Minibinder design against a Dokdonella DUF2249 protein

The starting design is a 78-residue minibinder that lays its first and fourth helices against a DUF2249 domain-containing protein from Dokdonella sp. All structures and outcomes here reflect how a structure prediction model sees the interface, and none comes from an experiment.

Target sequence: MIAVVMRDPAHAVSTPCEADEIDLRNLLAPEPLMRTLGLARQLPQGGGFTVLTPRWPHPLLAALTELGLRHHGQLLADGSARIRIERPLATFLPG

Starting binder: GEEEKEREELLVKLFKYILEDVIEESGNEEIYERHKEILERDDLTKEEMRKVFEEAEEIIPKAKDILESYWENFFGRR

A model of the two together, with the target as the first chain:
């Protein structure tokens, strides 16, 4: 079973971007925020997606809250953040 | 009508968050200091928002292109 951990320093476990995640880590403000909001606008009810941002995105999270979108963030080892964003099945959004 | 007012209020909040994002990441406190009182309000009028946008444009020229692009794209063209 050594083949799996053959280089255990393993290139320092870069934080991989999964196939269904959207990697925004190399963008400057306000690009990560704007692209995330654009994607969230397209979400169907009950839908969601995940973005990787260059750091903990305080203004983005505030904007998501204002839009009634659920978000769950985790700080990653390289200082970036992974943010899961979901449009709830709220019975009907006001407006 | 009231729907337009609610839409405008949302746009103002989103505009403020976009501007805050640019200010915080760039470290450009000049825009923050000039507008901190108005940026803390949640009742900006369209004219007040336009003025803040125009001043941001003078200090961060790229912000104009970015904000206008995402503003229109965010709401779609009709």
């Amino acid at each position: 079973m050594i083949a799996v951990v053959m280089r255990d320093p393993a290139h320092a476990v870069s934080t991989p971007c999964e196939a269904d995640e959207i990697d925004l880590r190399n963008l400057l403000a306000p690009e990560p925020l704007m692209r995330t909001l654009g994607l969230a606008r397209q979400l169907p009810q009950g839908g969601g997606f995940t973005v990787l941002t260059p750091r903990w995105p305080h203004p983005l999270l505030a904007a998501l809250t204002e839009l009634g979108l659920r978000h769950h963030g985790q700080l990653l080892a390289d200082g970036s953040a992974r943010i899961r964003i979901e449009r709830p099945l709220a019975t009907f959004l006001p407006g | 009508g009231e729907e337009e007012k609610e839409r405008e209020e949302l746009l103002v909040k989103l505009f403020k968050y976009i501007l805050e994002d640019v200010i915080e990441e760039s470290g450009n406190e000049e825009i923050y200091e000039r507008h901190k009182e108005i940026l803390e309000r949640d009742d900006l009028t369209k004219e007040e928002m336009r003025k803040v946008f125009e001043e941001a444009e003078e200090i961060i020229p790229k912000a104009k292109d970015i904000l206008e692009s995402y503003w229109e794209n965010f709401f779609g063209r009709r």

Along helix 1, binder L10, K13, L14 and Y17 cover target A62, A63, E66 and L67, while binder I18 through E25 reach target A29, P30, L33, M34 and P59. Helix 4 adds contacts with target P30, M34, L37 and R41. Each step makes several replacements in the binder and is compared with the current lead, the best design up to that point.

Step 1 makes E20I, I66S and Y70F. Binder E20 has no stable contact, I66 rests on target P30, and Y70 on target M34. The variant scores above the starting design and becomes the current lead. The pose shifts: I20 meets target P59, F70 covers target P30 and M34, and S66 just grazes target E31. Nonpolar side chains plausibly suit these proline and methionine surfaces, though no single replacement can be credited.

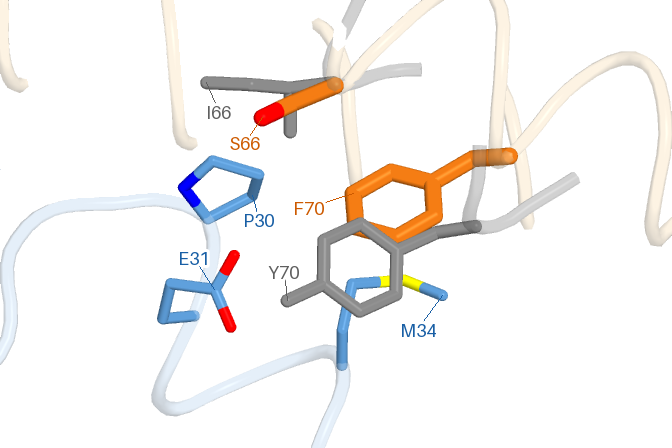
Y70F and I66S near target P30, E31 and M34, with the old binder overlaid on the new pose, old side chains gray, new ones orange and target residues blue. Only one of the repeated predictions is pictured each time, with dashes for its possible hydrogen bonds; a bond that most other predictions lack is treated as absent in the text.

Step 2 brings I18A and K62L. Binder I18 lies against target P30 and M34, and K62 makes no lasting contact. Predicted affinity rises sharply, and both replacements are carried into the new lead. A18 only brushes target P30 and L33, and L62 stays off the target. Binder L14 gains target L37 and E25 gains target L28, while F70 leaves target P30. The smaller alanine may let the helix settle closer, but K62L could also contribute indirectly.

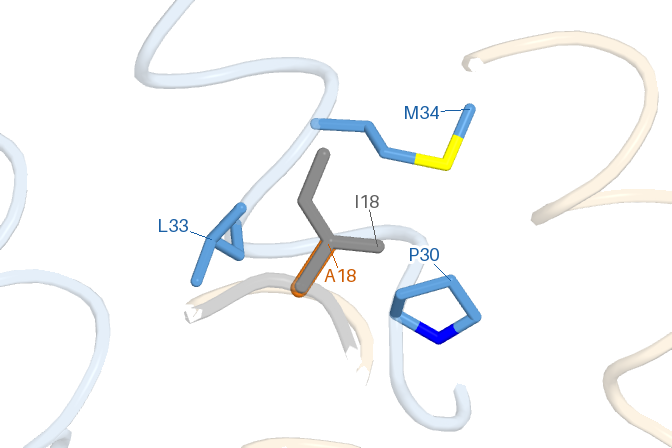
I18A beside target P30, L33 and M34.

Step 3 combines E25A, S26H and N73E. Binder E25 touches target L28 and A29, hydrogen-bonds to the A29 backbone and forms a salt bridge with target R55; S26 and N73 have no steady partners. The variant scores about level with the current lead, which stays. A25 and H26 merely skim the target, and E73 makes no contact. Despite its many interactions, E25 appears dispensable in this combination.

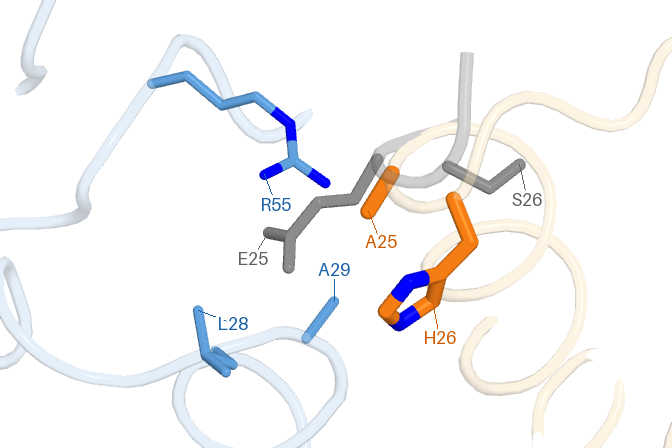
E25A and S26H with target L28, A29 and R55.

Step 4 tries L14F and E25Q. Binder L14 sits among target L37, A63 and L67, and E25 joins the target's L28–A29 loop to R55. The design comes out behind in the prediction. F14 keeps the leucine's partners and adds target R41, while Q25 loses only the salt bridge. Since step 3 tolerates that loss, the bulkier ring at position 14 is the likelier cause.

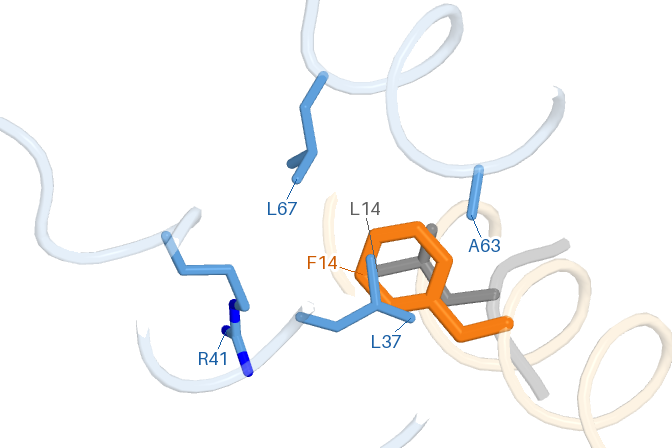
L14F among target L37, R41, A63 and L67.

In step 5 the replacements are E24R, L67I and F70L. Binder E24 pairs with target R55 and leans on P59, binder L67 touches target P30, and F70 covers target L33 and M34. Predicted affinity falls steeply. R24 hardly reaches target H58, I67 loses contact, and L70 trades target L33 for P30. Binder D21 also loses its salt bridge to target R55, so a positive charge near that arginine may be part of the cost.

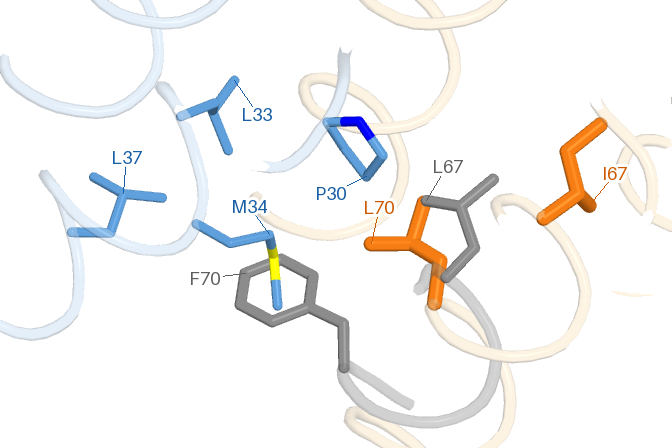
F70L and L67I with target P30, L33, M34 and L37.

Step 6 introduces D21F, V22M and S66H. Binder D21 contacts target L33 and P59 and holds R55 through a salt bridge and a backbone hydrogen bond. V22 rests on target A29 and P30, while S66 touches target P30 and hydrogen-bonds to E31. The variant scores far below the current lead. No reliable pose emerges, so new contacts cannot be read. Larger side chains may crowd this area, and phenylalanine cannot supply the aspartate's charge.

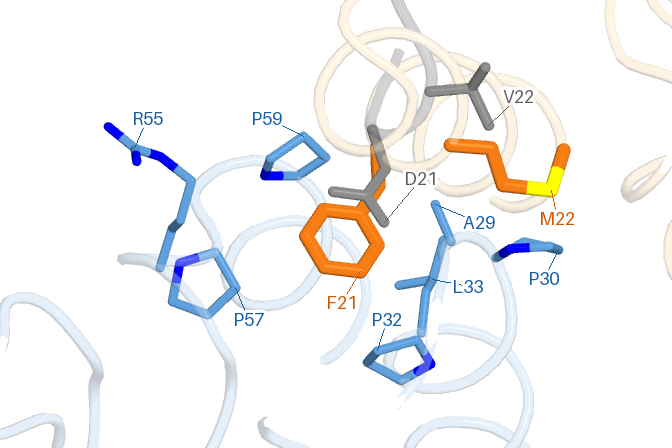
D21F and V22M near target A29, P30, L33, R55 and P59.

Step 7 pairs Y17L with S26H. Binder Y17 lies across target P59, A62 and A63, and S26 has no regular contact. Predicted affinity is essentially unchanged, and the lead is kept. L17 covers the same target residues, and H26 grazes target A29. Nonpolar coverage seems to matter more at position 17 than the ring or its hydroxyl.

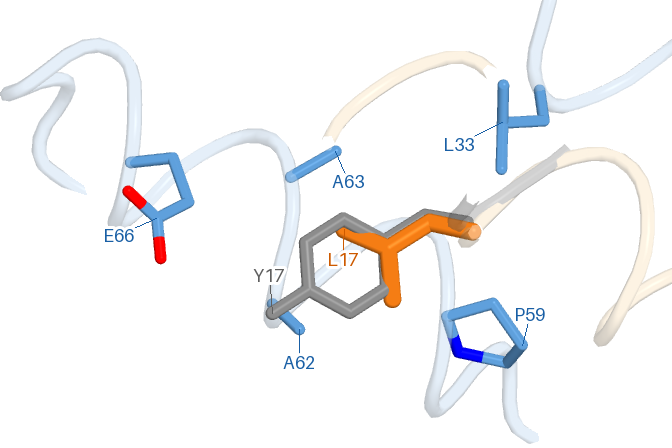
Y17L facing target P59, A62 and A63.

Step 8 makes K13D and L14Y. Binder K13 forms a salt bridge with target E66, and L14 nestles against target L37, A63 and L67. The result scores below the current lead. D13 puts a negative charge beside target E66, Y14 exchanges target A63 for R41, and binder L10 loses its contacts. Charge repulsion and extra bulk could each be responsible.

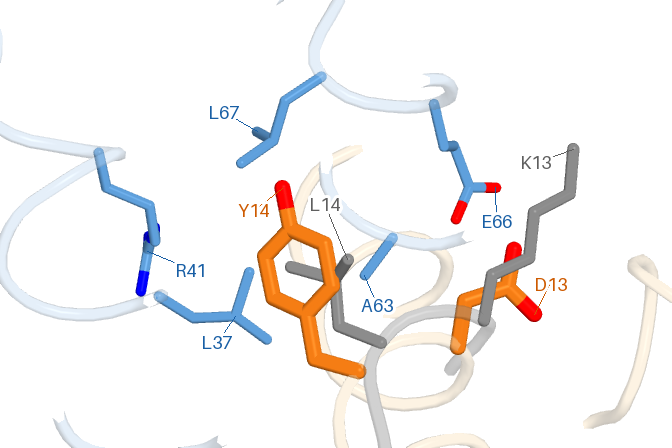
L14Y and K13D with target L37, R41, A63, E66 and L67.

Step 9 applies L10E, E24D and L67V. Binder L10 touches target E66 and L67, E24 engages target R55 and P59, and binder L67 meets target P30. This design comes out far behind in the prediction. E10 gains a salt bridge with target R41, but D24 loses the one to R55 and V67 falls away from the target. The shorter side chains probably cannot reach their former partners.

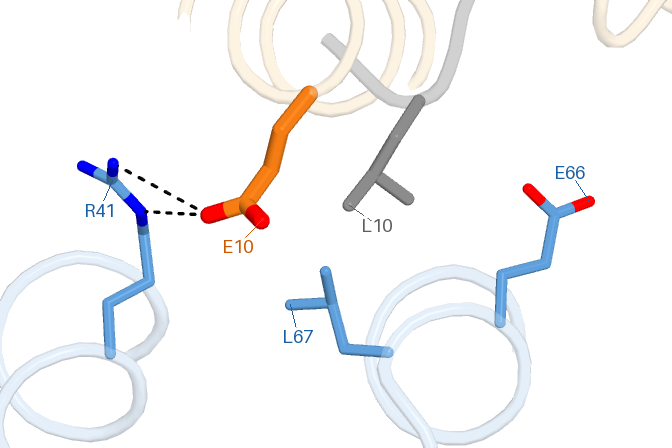
L10E near target R41, E66 and L67.

Step 10 changes helix 4 with L67F and F70R. Binder L67 contacts target P30, and F70 lies over target L33 and M34. Predicted affinity drops a long way. F67 finds no steady partner. R70 keeps target M34 and pairs with E31, while binder S66 loses its hydrogen bond to that glutamate. The new salt bridge seems a poor exchange for the lost nonpolar contacts.

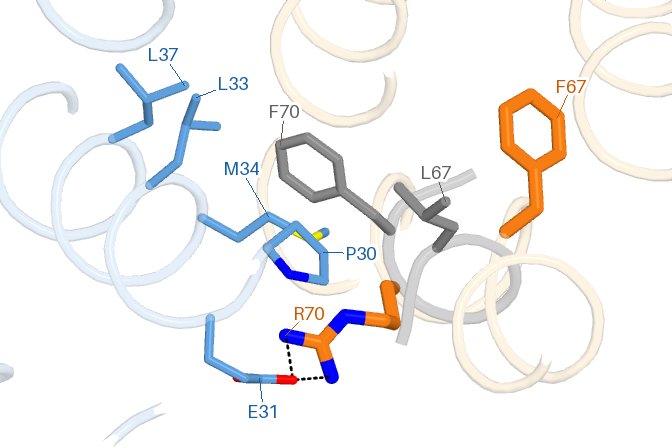
F70R and L67F with target P30, E31, L33 and M34.

Step 11 tests I20Q and E24D. Both original residues touch target P59, and E24 also pairs with target R55. The variant scores well below the current lead. The pose moves, and neither Q20 nor D24 holds on to the target. As in step 9, aspartate looks too short at position 24, although the polar glutamine may share the blame.

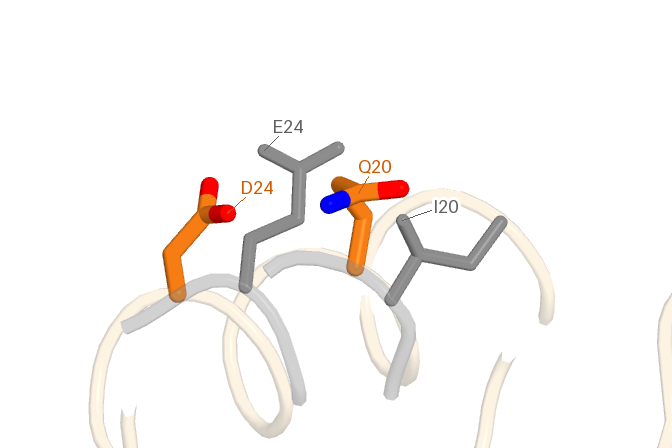
E24D and I20Q, with the old binder overlaid on the new pose and no target residue near enough to draw.

Step 12 combines R7A, A63W and F74R. Binder R7 sits near the similarly charged target R41, F74 brushes that same residue, and binder A63 lightly touches target A29 and P30. In the prediction, the design ends up far behind. A7 and W63 make no stable contact, and R74 places another positive charge by target R41. One repulsion replaces another, and tryptophan may be too large for the alanine's space.

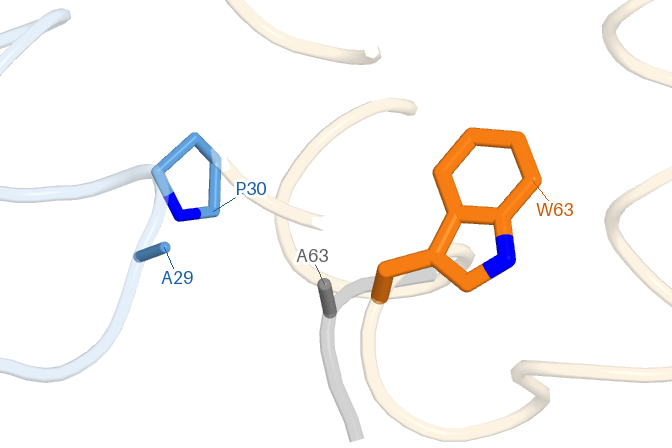
A63W beside target A29 and P30.

Step 13 brings L14H, E25D and F74Y. Binder L14 contacts target L37, A63 and L67, E25 engages target L28, A29 and R55, and F74 skims target R41. Predicted affinity falls heavily. H14 and Y74 both hydrogen-bond to target R41, and D25 keeps the salt bridge, but contacts with target A63 and L28 are lost from positions 14 and 25. A polar ring at position 14 may suit the nonpolar patch poorly.

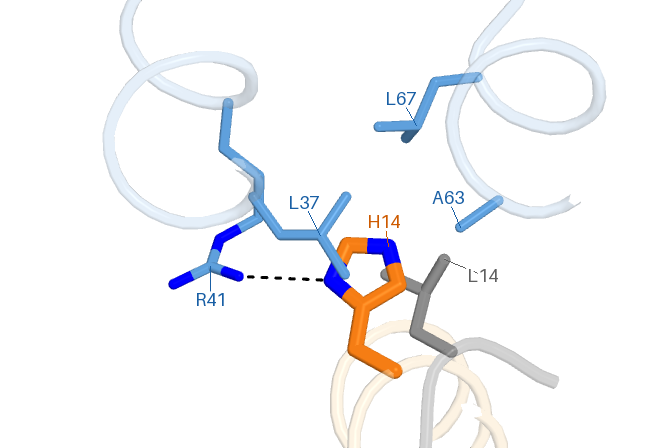
L14H among target L37, R41, A63 and L67.

Step 14 makes L11E and L14V. Binder L11 only just reaches target R41, while L14 occupies the patch formed by target L37, A63 and L67. The pair scores far below the current lead. E11 finds no partner, and V14 retains only a faint contact with target L37. Valine is probably too short to fill the site.

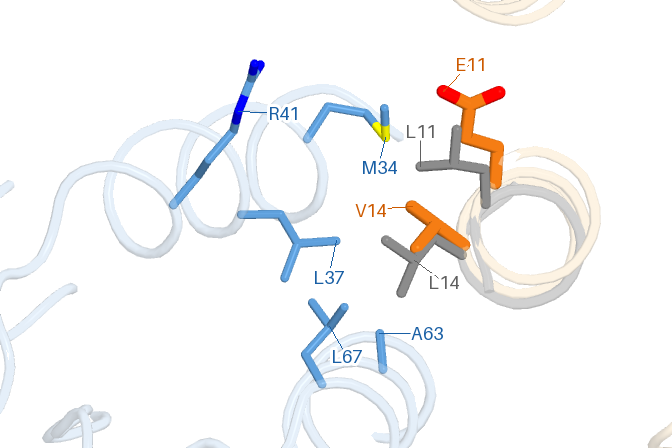
L14V and L11E with target L37, R41, A63 and L67.

Step 15 tries Y17R, E25H and A63L. Binder Y17 covers target P59, A62 and A63, E25 engages target L28, A29 and R55, and binder A63 grazes target A29 and P30. The variant comes out a long way behind, with no dependable predicted pose. A charge over the nonpolar surface at position 17, or crowding at position 63, could explain this.

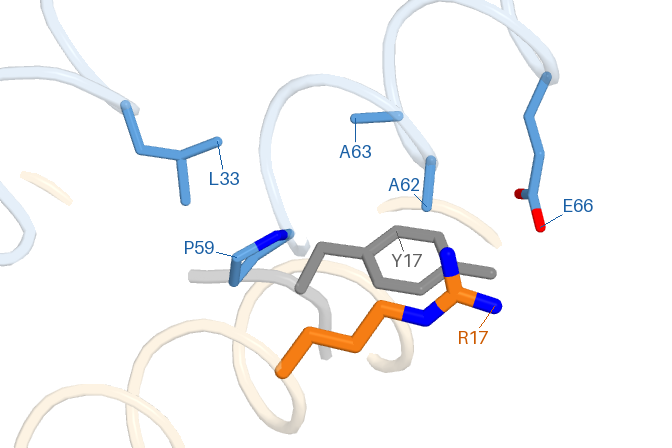
Y17R near target P59, A62, A63 and E66.

Step 16 pairs E25L with S66I. Binder E25 has polar links to target A29 and R55, and S66 hydrogen-bonds to target E31. Predicted affinity is much lower. L25 touches only target A29, and I66 only target P30. Because step 3 tolerates losing the glutamate, the return to isoleucine at position 66 is suspect, though leucine at 25 may bring its own cost.

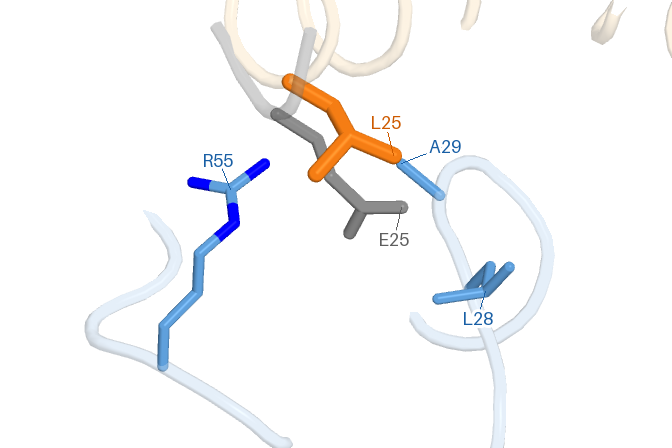
E25L with target L28, A29 and R55.

Step 17 applies L14G and Y17L. Binder L14 meets target L37, A63 and L67, and Y17 meets target P59, A62 and A63. The design scores far below the current lead, and its placement on the target is uncertain. Y17L is tolerated in step 7, which points to glycine: it removes the packing side chain and tends to destabilize helices.

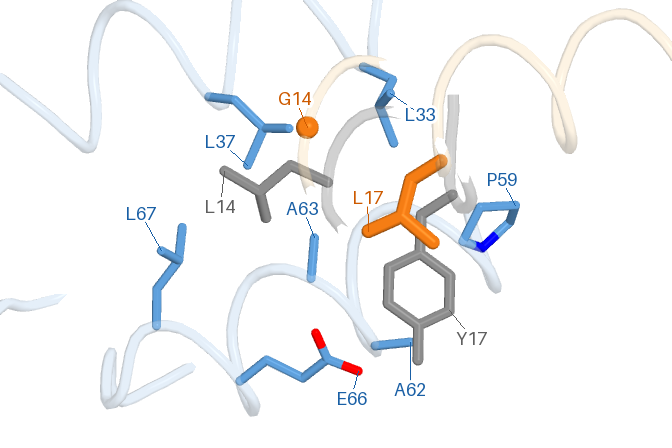
Y17L and L14G with target L37, P59, A62, A63 and L67.

Step 18 introduces F70M and F74P. Binder F70 rests on target L33 and M34, and F74 is in marginal contact with target R41. Predicted affinity declines sharply. M70 keeps only target M34, P74 has no partner, and binder L14 loses target L37 and L67. Proline may distort helix 4, and methionine may cover the surface less well than a ring.

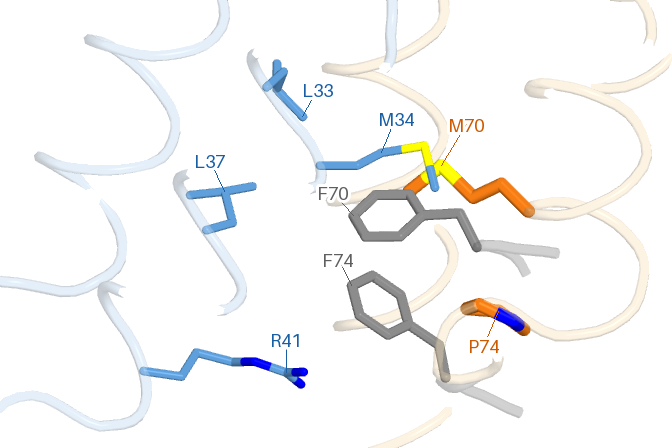
F70M and F74P near target L33, M34, L37 and R41.

Step 19 combines L14Y, I20A and F70M. Binder L14 touches target L37, A63 and L67, I20 touches target P59, and F70 touches target L33 and M34. The variant comes out far behind in the prediction. Y14 hydrogen-bonds to target R41 but leaves A63 and L67, A20 still meets target P59, and M70 swaps target L33 for P30. Poorer nonpolar packing is the likely reason.

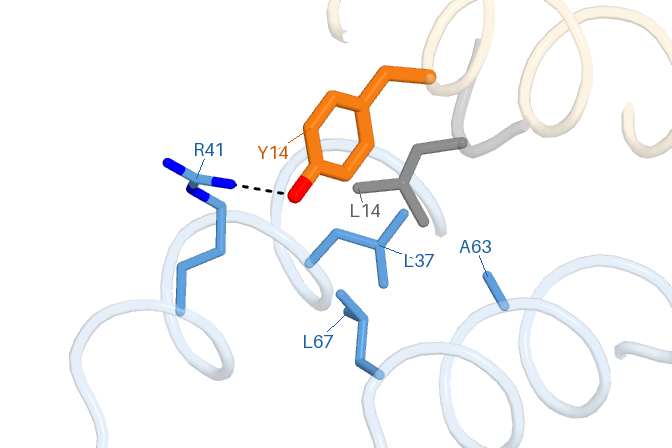
L14Y among target L37, R41, A63 and L67.

The best design overall is the one from step 2, carrying I18A, E20I, K62L, I66S and Y70F. It scores far above the start, and its interface is predicted with confidence.

Final binder: GEEEKEREELLVKLFKYALIDVIEESGNEEIYERHKEILERDDLTKEEMRKVFEEAEEIIPLAKDSLESFWENFFGRR

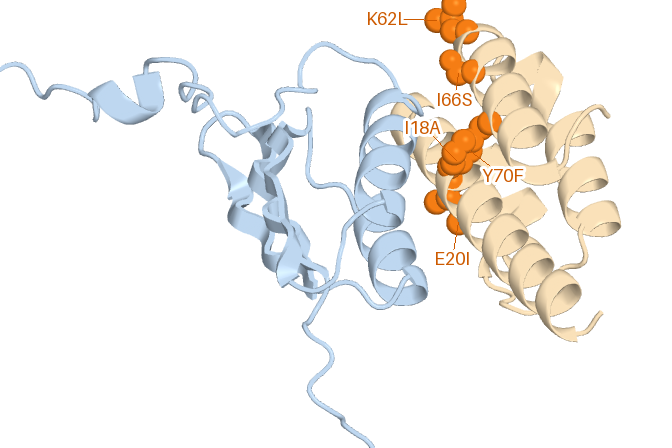
The final complex, with the target pale blue, the binder pale orange and side chains that differ from the start as orange spheres.

The predictions favor well-fitted nonpolar side chains along helix 1, although replacements made in groups leave each position's share uncertain. Leucine at binder position 14 suits target L37, A63 and L67, and every variant with a larger, smaller or more polar residue there scores lower. Position 17 accepts tyrosine or leucine, with isoleucine at 20 beside target P59 and a small alanine at 18. On helix 4, the favored set is serine at 66 for target E31, leucine at 67 for target P30, and phenylalanine at 70 for target L33 and M34.

Around this core, the predictions favor binder K13 opposite target E66, and binder D21 and the full-length glutamate E24 opposite target R55; the salt bridge from binder E25 seems optional. They argue against reversing the charges at 13 or 24, adding bulk near target A29 and P30, putting glycine or proline in the contact helices, and giving up nonpolar packing for new polar bonds to target R41 or E31.